Reshaping a nanobody against a Eubacteriales transcriptional regulator

The starting design is a nanobody that sets all three CDR loops against the effector binding domain of a Eubacteriales transcriptional regulator. Residues are numbered sequentially along each chain, not by an antibody scheme.

Target: MDYEIVTLPEKKAAGITARTNNHAPDMGSVIGGLWERFYARGIYASIPADRRGWVLGIYSNYESDENGDYDMTAACEVTDTAGIPEHLSLCTIPAGRYAKFVVKGDVQQALVQFWTELWSLDLKRAFRADFEEYHGIEGRDAEIHVYIGLKE

Starting nanobody: QVQLQESGGGLVQAGGSLRLSCATSTHIRSLFAVAWFRQAPGKEREFVAVLNNLFDFTDYANSVKNRFTISRDNAKNTVYLQMNSLKPEDTAVYYCAAQNPPRDNRDPDEYDNWGQGTQVTVSS

Folding the sequences together gives this model.
């Protein structure tokens, strides 16, 4: 897999959070339920439109590595936190170095394949925050940018 | 650009059923969301149902919940709307739409690509 190393400023996002791990039998339903609530229960719509950036899937608060517990946040990037409803989770993506991957293809298959290949890749991962940034369709494929936090 | 084409509309008596089809020019699982909207004469376009392919869920307007079912056939690149227990109030032009980046699934202004529409008329 090809990637570019980038330095990002701190990002703020608002949404809803659940805790899971990659070995939990209910991981798929926890994450799927989070996204369903984000859209169907008006969480996305409650974020002021003039604050909204990209829709993000954020992995954070890692217990250890890809094998431990982590937080998953279904979120929208926000330009500032003013006017964000109090019941929403606020998430900070730290400034720092990231490996940026551009994932293109069938939305579900491409992400599953990406994460599977990533776990075999020898990256110096920080396990602080990683995120998926959902872009549009380019050509006939969905485009998702995945950022993997790197050690300093 | 994604192209969408609806079919399956027509005249049906109250209490009857119809199934609408939305053929897409691209693989269904590459679309973030596909939704049905409808517009009755003199009214604004309103949300009916959405299939969110990115996060794998469906959602419905309260007025059609438990009567309508949205589904997909990935092999045929087609999204369906099964409409049961039809009422005269369901009379409208039904539109299929696709959403490019994930945004508000219920807001028609947040959809990038639209079909031409298919007429459904429910007689009393």
């Amino acid at each position: 897999m090809d990637y570019e190393i980038v330095t990002l400023p701190e990002k703020k996002a608002a949404g809803i959070t659940a805790r899971t791990n990659n070995h939990a039998p209910d991981m798929g339903s926890v994450i799927g339920g989070l996204w369903e609530r984000f859209y169907a229960r008006g969480i996305y719509a409650s974020i002021p439109a003039d604050r909204r950036g990209w829709v993000l899937g954020i992995y954070s608060n890692y217990e250890s590595d890809e094998n431990g517990d982590y937080d998953m946040t279904a979120a929208c990037e926000v330009t500032d936190t003013a006017g964000i409803p109090e019941h929403l989770s606020l998430c900070t993506i730290p400034a720092g170095r990231y490996a940026k991957f551009v994932v293109k293809g069938d939305v579900q298959q491409a992400l599953v394949q990406f994460w599977t290949e990533l776990w075999s890749l020898d990256l110096k991962r920080a396990f602080r925050a990683d995120f998926e940034e959902y872009h549009g369709i380019e050509g006939r494929d969905a485009e998702i940018h995945v950022y993997i936090g790197l050690k300093e | 650009q994604v192209q969408l084409q609806e079919s399956g509309g027509g005249l049906v008596q109250a209490g009857g059923s119809l199934r609408l089809s939305c053929a897409t020019s691209t693989h269904i699982r590459s679309l973030f969301a596909v939704a049905w909207f409808r517009q009755a004469p003199g009214k604004e376009r309103e949300f009916v149902a959405v299939l969110n392919n990115l996060f794998d869920f469906t959602d419905y307007a309260n007025s059609v919940k438990n009567r309508f079912t949205i589904s997909r056939d990935n092999a045929k690149n087609t999204v369906y709307l099964q409409m049961n227990s039809l009422k005269p109030e369901d009379t409208a032009v039904y539109y299929c739409a696709a959403q490019n980046p994930p945004r508000d699934n219920r807001d028609p202004d947040e959809y990038d690509n639209w079909g031409q529409g298919t007429q459904v008329t429910v007689s009393s």

CDR1 meets the target's D106 and Q108 and the stretch from Y134 to R140. In CDR2, the binder's L54, F55 and F57 cover a largely hydrophobic patch that includes target W35, Y39, V107 and Y134. CDR3 runs past the target's Y39, Y44, V55 and I137. Every structure here, and every gain, loss or tie, is computed rather than measured. All substitutions are in the nanobody.

Q: What does R103G do in CDR3?

A: It is predicted to impair binding. Arginine lies against target Y44, while glycine only grazes Y39 and Y44. Lost side-chain surface and a floppier loop are both plausible costs.

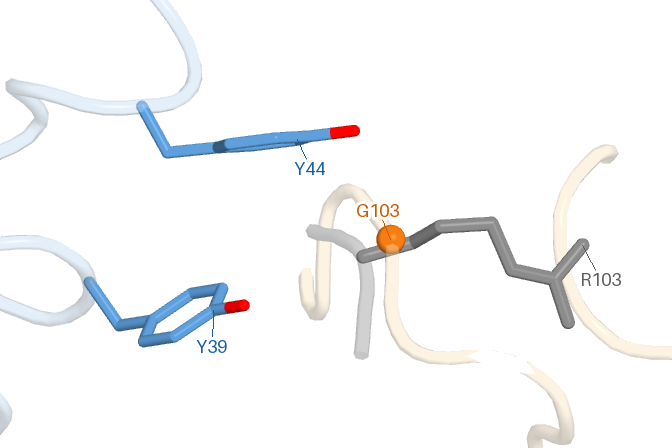
R103G beside target Y39 and Y44, with the old side chain gray, the new one orange and target residues blue. Throughout, dashed lines are the polar contacts of just the one model drawn; the text follows the consensus of the predictions, so the two can differ.

Q: What about R29Y in CDR1 with R103P?

A: This mutant is also predicted to impair binding. Y29 stays against target D106 and Q108 but trades arginine's salt bridge and hydrogen bond for a backbone bond to V107. P103 keeps contact with target Y44, though its neighbor D104 loses it. Either substitution could be responsible.

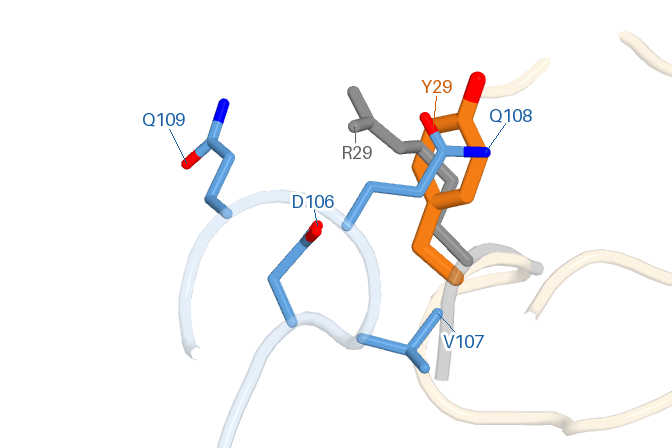
R29Y with target D106, V107, Q108 and Q109.

Q: How do R29E, D56Y, F57H and N105S fare together?

A: They are predicted to impair binding severely, and the nanobody cannot be placed reliably. E29 would put a negative charge near target D106, and H57 would bring a more polar ring to E36 and Y39, but these are only suspects.

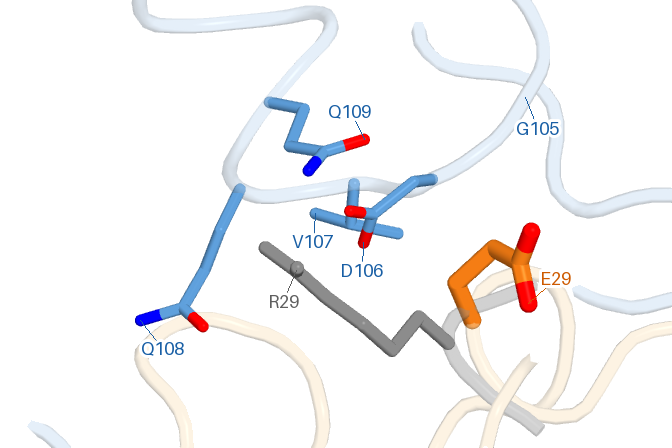
R29E with target residues G105 through Q109.

Q: What happens with P102K and E110Q in CDR3?

A: The pair is predicted to impair binding. Proline nestles against target V55 and Y134, whereas lysine moves to W54 and makes a backbone hydrogen bond with Y44. Q110 gives up a faint contact with Y44, and the binder's N100 lets go of target I137. Proline's rigid ring may help hold this loop in shape.

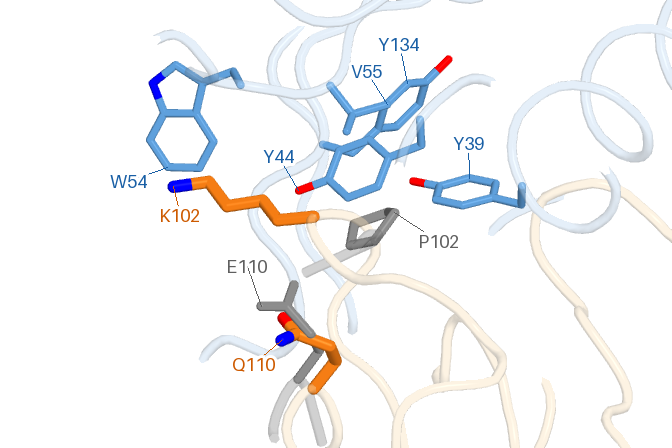
P102K and E110Q with target Y39, Y44, W54, V55 and Y134.

Q: And R29S alone?

A: Predicted binding is essentially unchanged. Serine only brushes target D106 and V107, giving up the salt bridge to D106 and the hydrogen bond to Q108. Those bonds seem to add little overall, perhaps because water competes for them. The starting design remains the current lead.

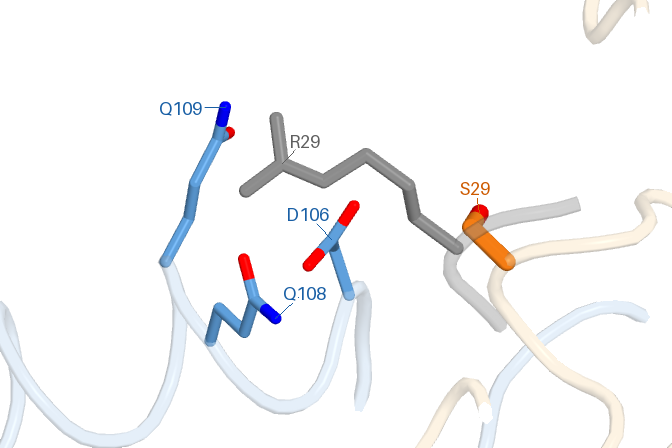
R29S with target D106, Q108 and Q109.

Q: What do P101L and N105T do in CDR3?

A: They are predicted to improve binding, and this mutant becomes the current lead. P101 only skims target Y134 to G136, while leucine settles against H135. T105 keeps asparagine's contact with target Y39. The binder's H27 also reaches target R140, though N100 loses a hydrogen bond to I137. Leucine's added nonpolar contact may help, but neither substitution is tested alone.

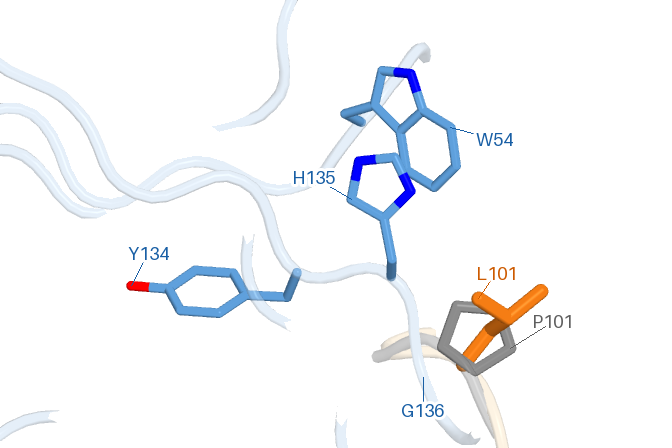
P101L with target W54, Y134, H135 and G136.

Q: How does the current lead take S30L and T105G?

A: The prediction is that they impair binding. S30, in CDR1, hydrogen-bonds to the backbone of target R140 and A142. Leucine has no hydroxyl for that job and makes only glancing contacts. Glycine at 105 loses hold of target Y39, so both loops give something up.

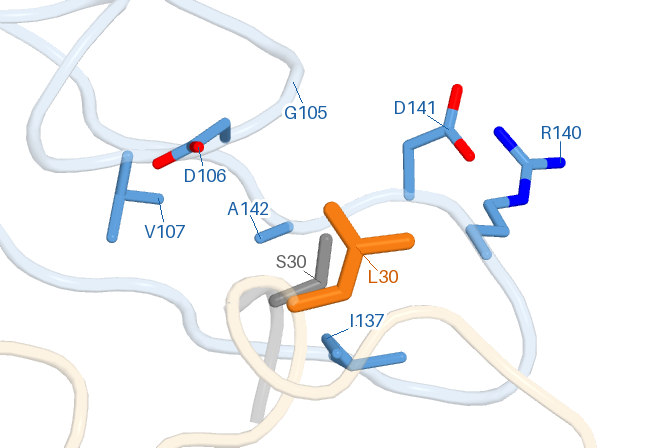
S30L with target D106, I137, R140, D141 and A142.

Q: What comes of D56Q and D59M in CDR2?

A: Predicted binding stays about level, and neither is carried forward. Q56 adds a hydrogen bond to target Q108, and M59 rests against A40 more fully than aspartate does. These contacts do not explain the lack of a gain.

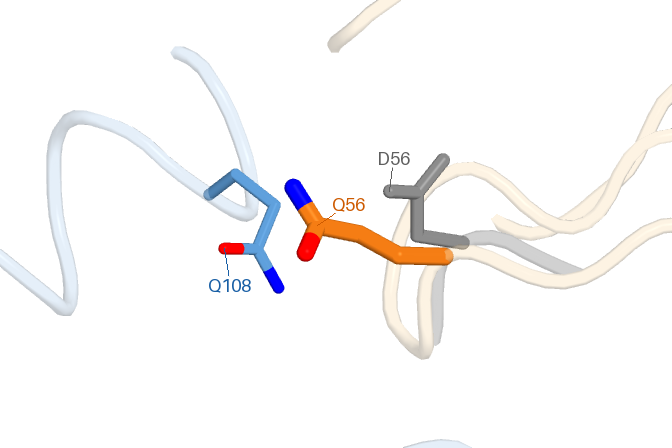
D56Q with target Q108.

Q: What about R29K, F55Q, D56S and L101Y?

A: This mutant is predicted to impair binding sharply, with no dependable model of the complex. In the current lead, F55 lies among target W35, Y39 and Y134, an aromatic pocket that polar glutamine probably suits poorly. The other substitutions disturb contacts with target D106, Q108 and H135, so blame cannot be assigned.

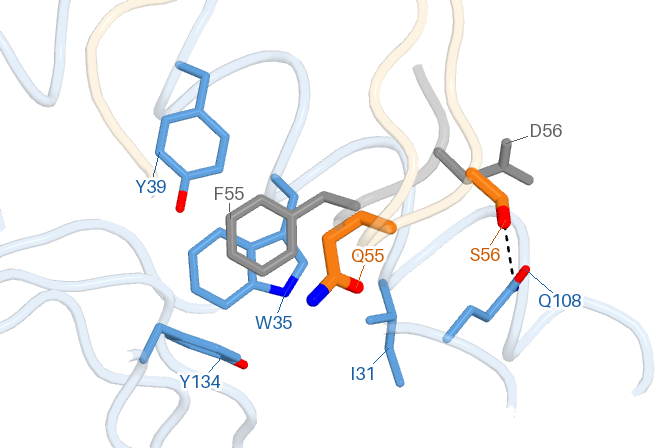
F55Q and D56S with target W35, Y39, Q108 and Y134.

Q: And R29K, F55L, L101Q and D104S?

A: Again the set is predicted to impair binding greatly, and its placement is uncertain. L55 remains hydrophobic but lacks a flat ring to lay against the target's aromatics. Replacing L101, next to target H135, or D104, next to Y44, could matter too.

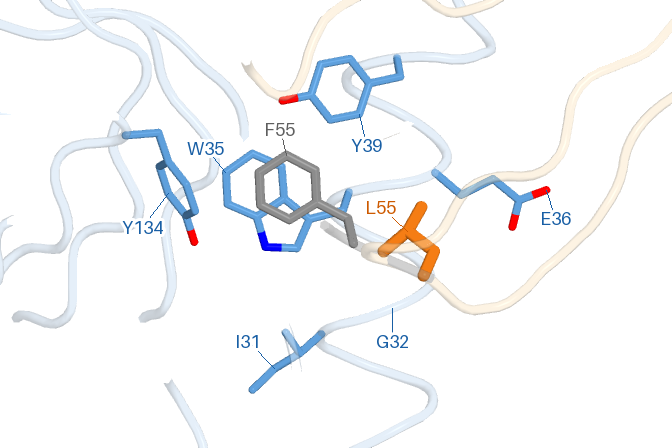
F55L with target W35, E36, Y39 and Y134.

Q: What if the substitutions are F55E and F57Y?

A: Together they are predicted to impair binding heavily, leaving no trustworthy binding arrangement. Both phenylalanines contact target W35 and Y39 in the current lead. Tyrosine adds only a hydroxyl, so the likelier problem is glutamate's charge in a hydrophobic pocket near target E36.

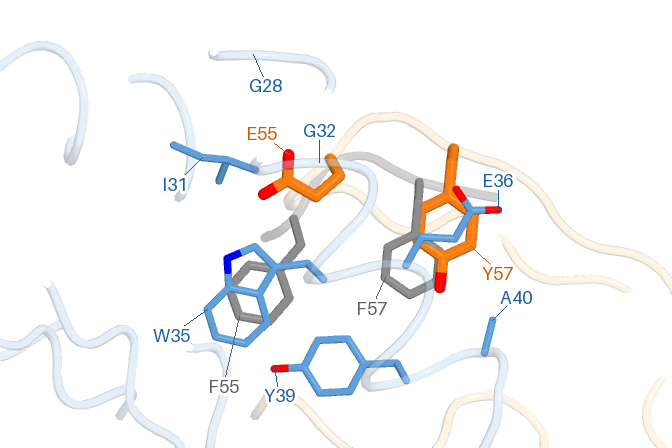
F55E and F57Y with target W35, E36, Y39 and A40.

Q: What does R103L do?

A: This single substitution is predicted to improve binding and joins the current lead. Leucine lies against target Y44 as arginine did, and the binder's E110 gains a salt bridge to target R52. Given the glycine and proline mutants, the position may favor a sizable nonpolar side chain on an ordinary backbone. Removing a positive charge may also ease the approach to R52.

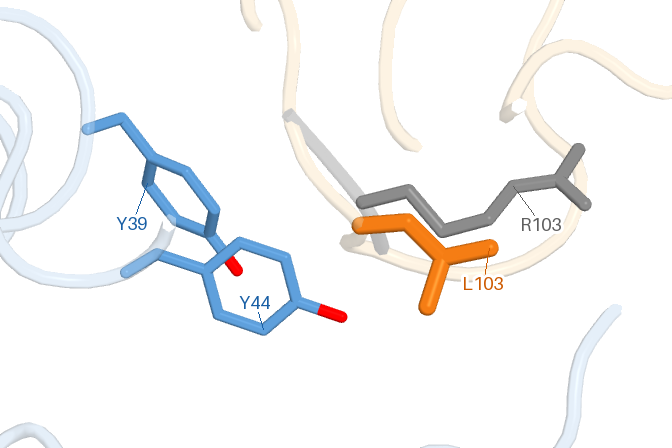
R103L with target Y39 and Y44.

Q: How do T26Q, R29G, N52V and F55V fare?

A: They are predicted to impair binding by a wide margin. The binder's V55 reaches target G32 and W35 but loses phenylalanine's contacts with Y39 and Y134. Q26 loses threonine's hydrogen bond to target R140, G29 drops the salt bridge to D106, and E110 parts from R52. A new contact between V52 and target Y39 evidently does not compensate.

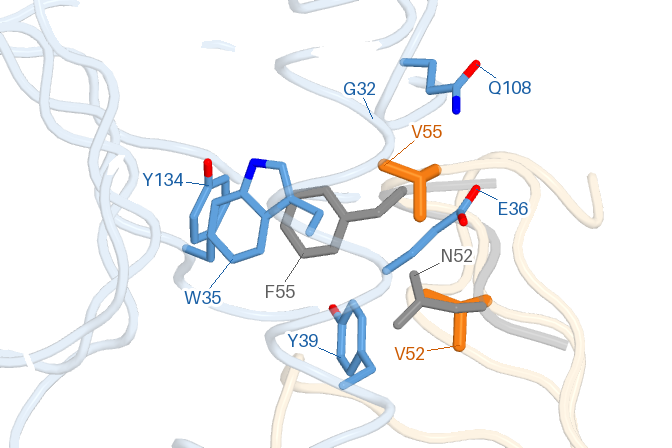
F55V and N52V with target G32, W35, Y39 and Y134.

Q: What about R29L, L31F, A33S and D56N?

A: The combination is predicted to improve binding and becomes the current lead. L29 exchanges the salt bridge to target D106 for close contact with V107 and Q108. N56 hydrogen-bonds to Q108, which aspartate only brushed, and the binder's N53 and framework R72 bond to it too. S30 shifts its hydrogen bond from target R140 to G139. F31, like leucine, only grazes target I137, and position 33 still makes no lasting contact. The closer fit around Q108 may explain the gain, though no substitution is isolated.

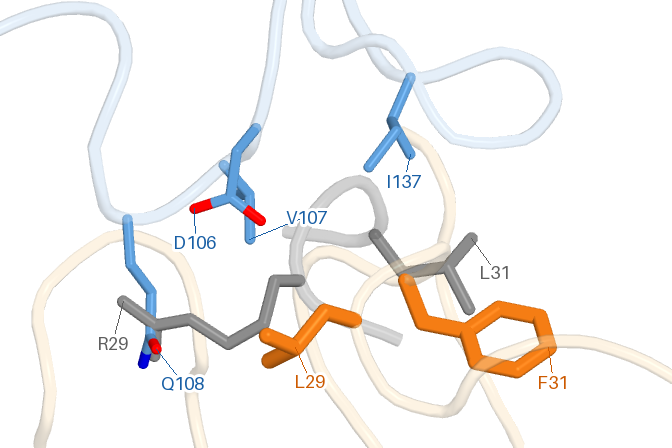
R29L and L31F with target D106, V107, Q108 and I137.

Q: What happens with F55S, N56A, P102N and T105V?

A: These are predicted to impair binding drastically. S55 retains target W35 but loses Y39 and Y134, and A56 cannot hydrogen-bond to Q108. N102 keeps proline's contacts and adds a hydrogen bond to target Y39, while V105 still touches that ring. The CDR2 losses look like the main cost.

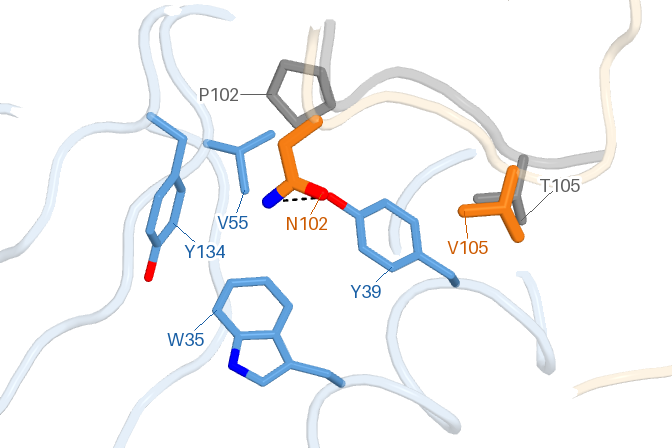
P102N and T105V with target W35, Y39, V55 and Y134.

The best design carries R29L, L31F, A33S, D56N, P101L, R103L and N105T. It is predicted to improve binding greatly over the start, with a confidently modelled interface.

Final nanobody: QVQLQESGGGLVQAGGSLRLSCATSTHILSFFSVAWFRQAPGKEREFVAVLNNLFNFTDYANSVKNRFTISRDNAKNTVYLQMNSLKPEDTAVYYCAAQNLPLDTRDPDEYDNWGQGTQVTVSS

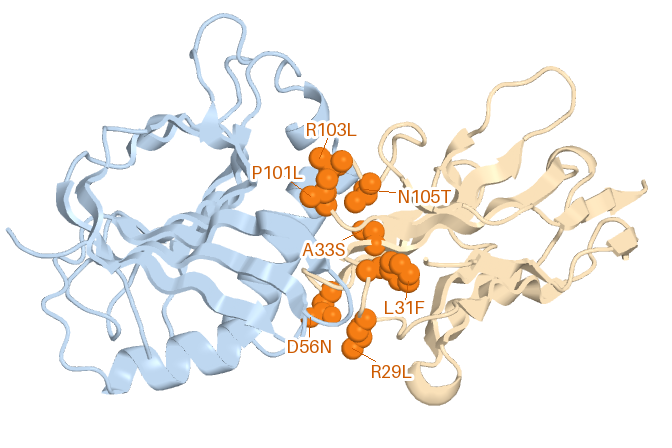
The final complex, with the target pale blue, the binder pale orange and the side chains that differ from the start as orange spheres.

The predictions favor a hydrophobic center, with the binder's F55 and F57 on target W35 and Y39, and L54 and F32 by V107. Every mutant replacing F55 or F57 fares far worse, although always alongside other substitutions. In CDR3 they favor proline at 102 against target V55 and Y134, threonine at 105 on Y39, and an acidic residue at 110 facing R52. Leucines at 101 and 103 come with gains, though neither is a prominent contact in the final model.

Around the rim, the predictions favor leucine at 29 by target V107, a small hydrogen-bonding residue at 30 by the G139 loop, and polar partners such as N56 for Q108. The salt bridge to target D106 appears dispensable. They argue against shrinking or charging position 55, against glycine at 103 and perhaps 105, and against assuming that an extra contact means a better design.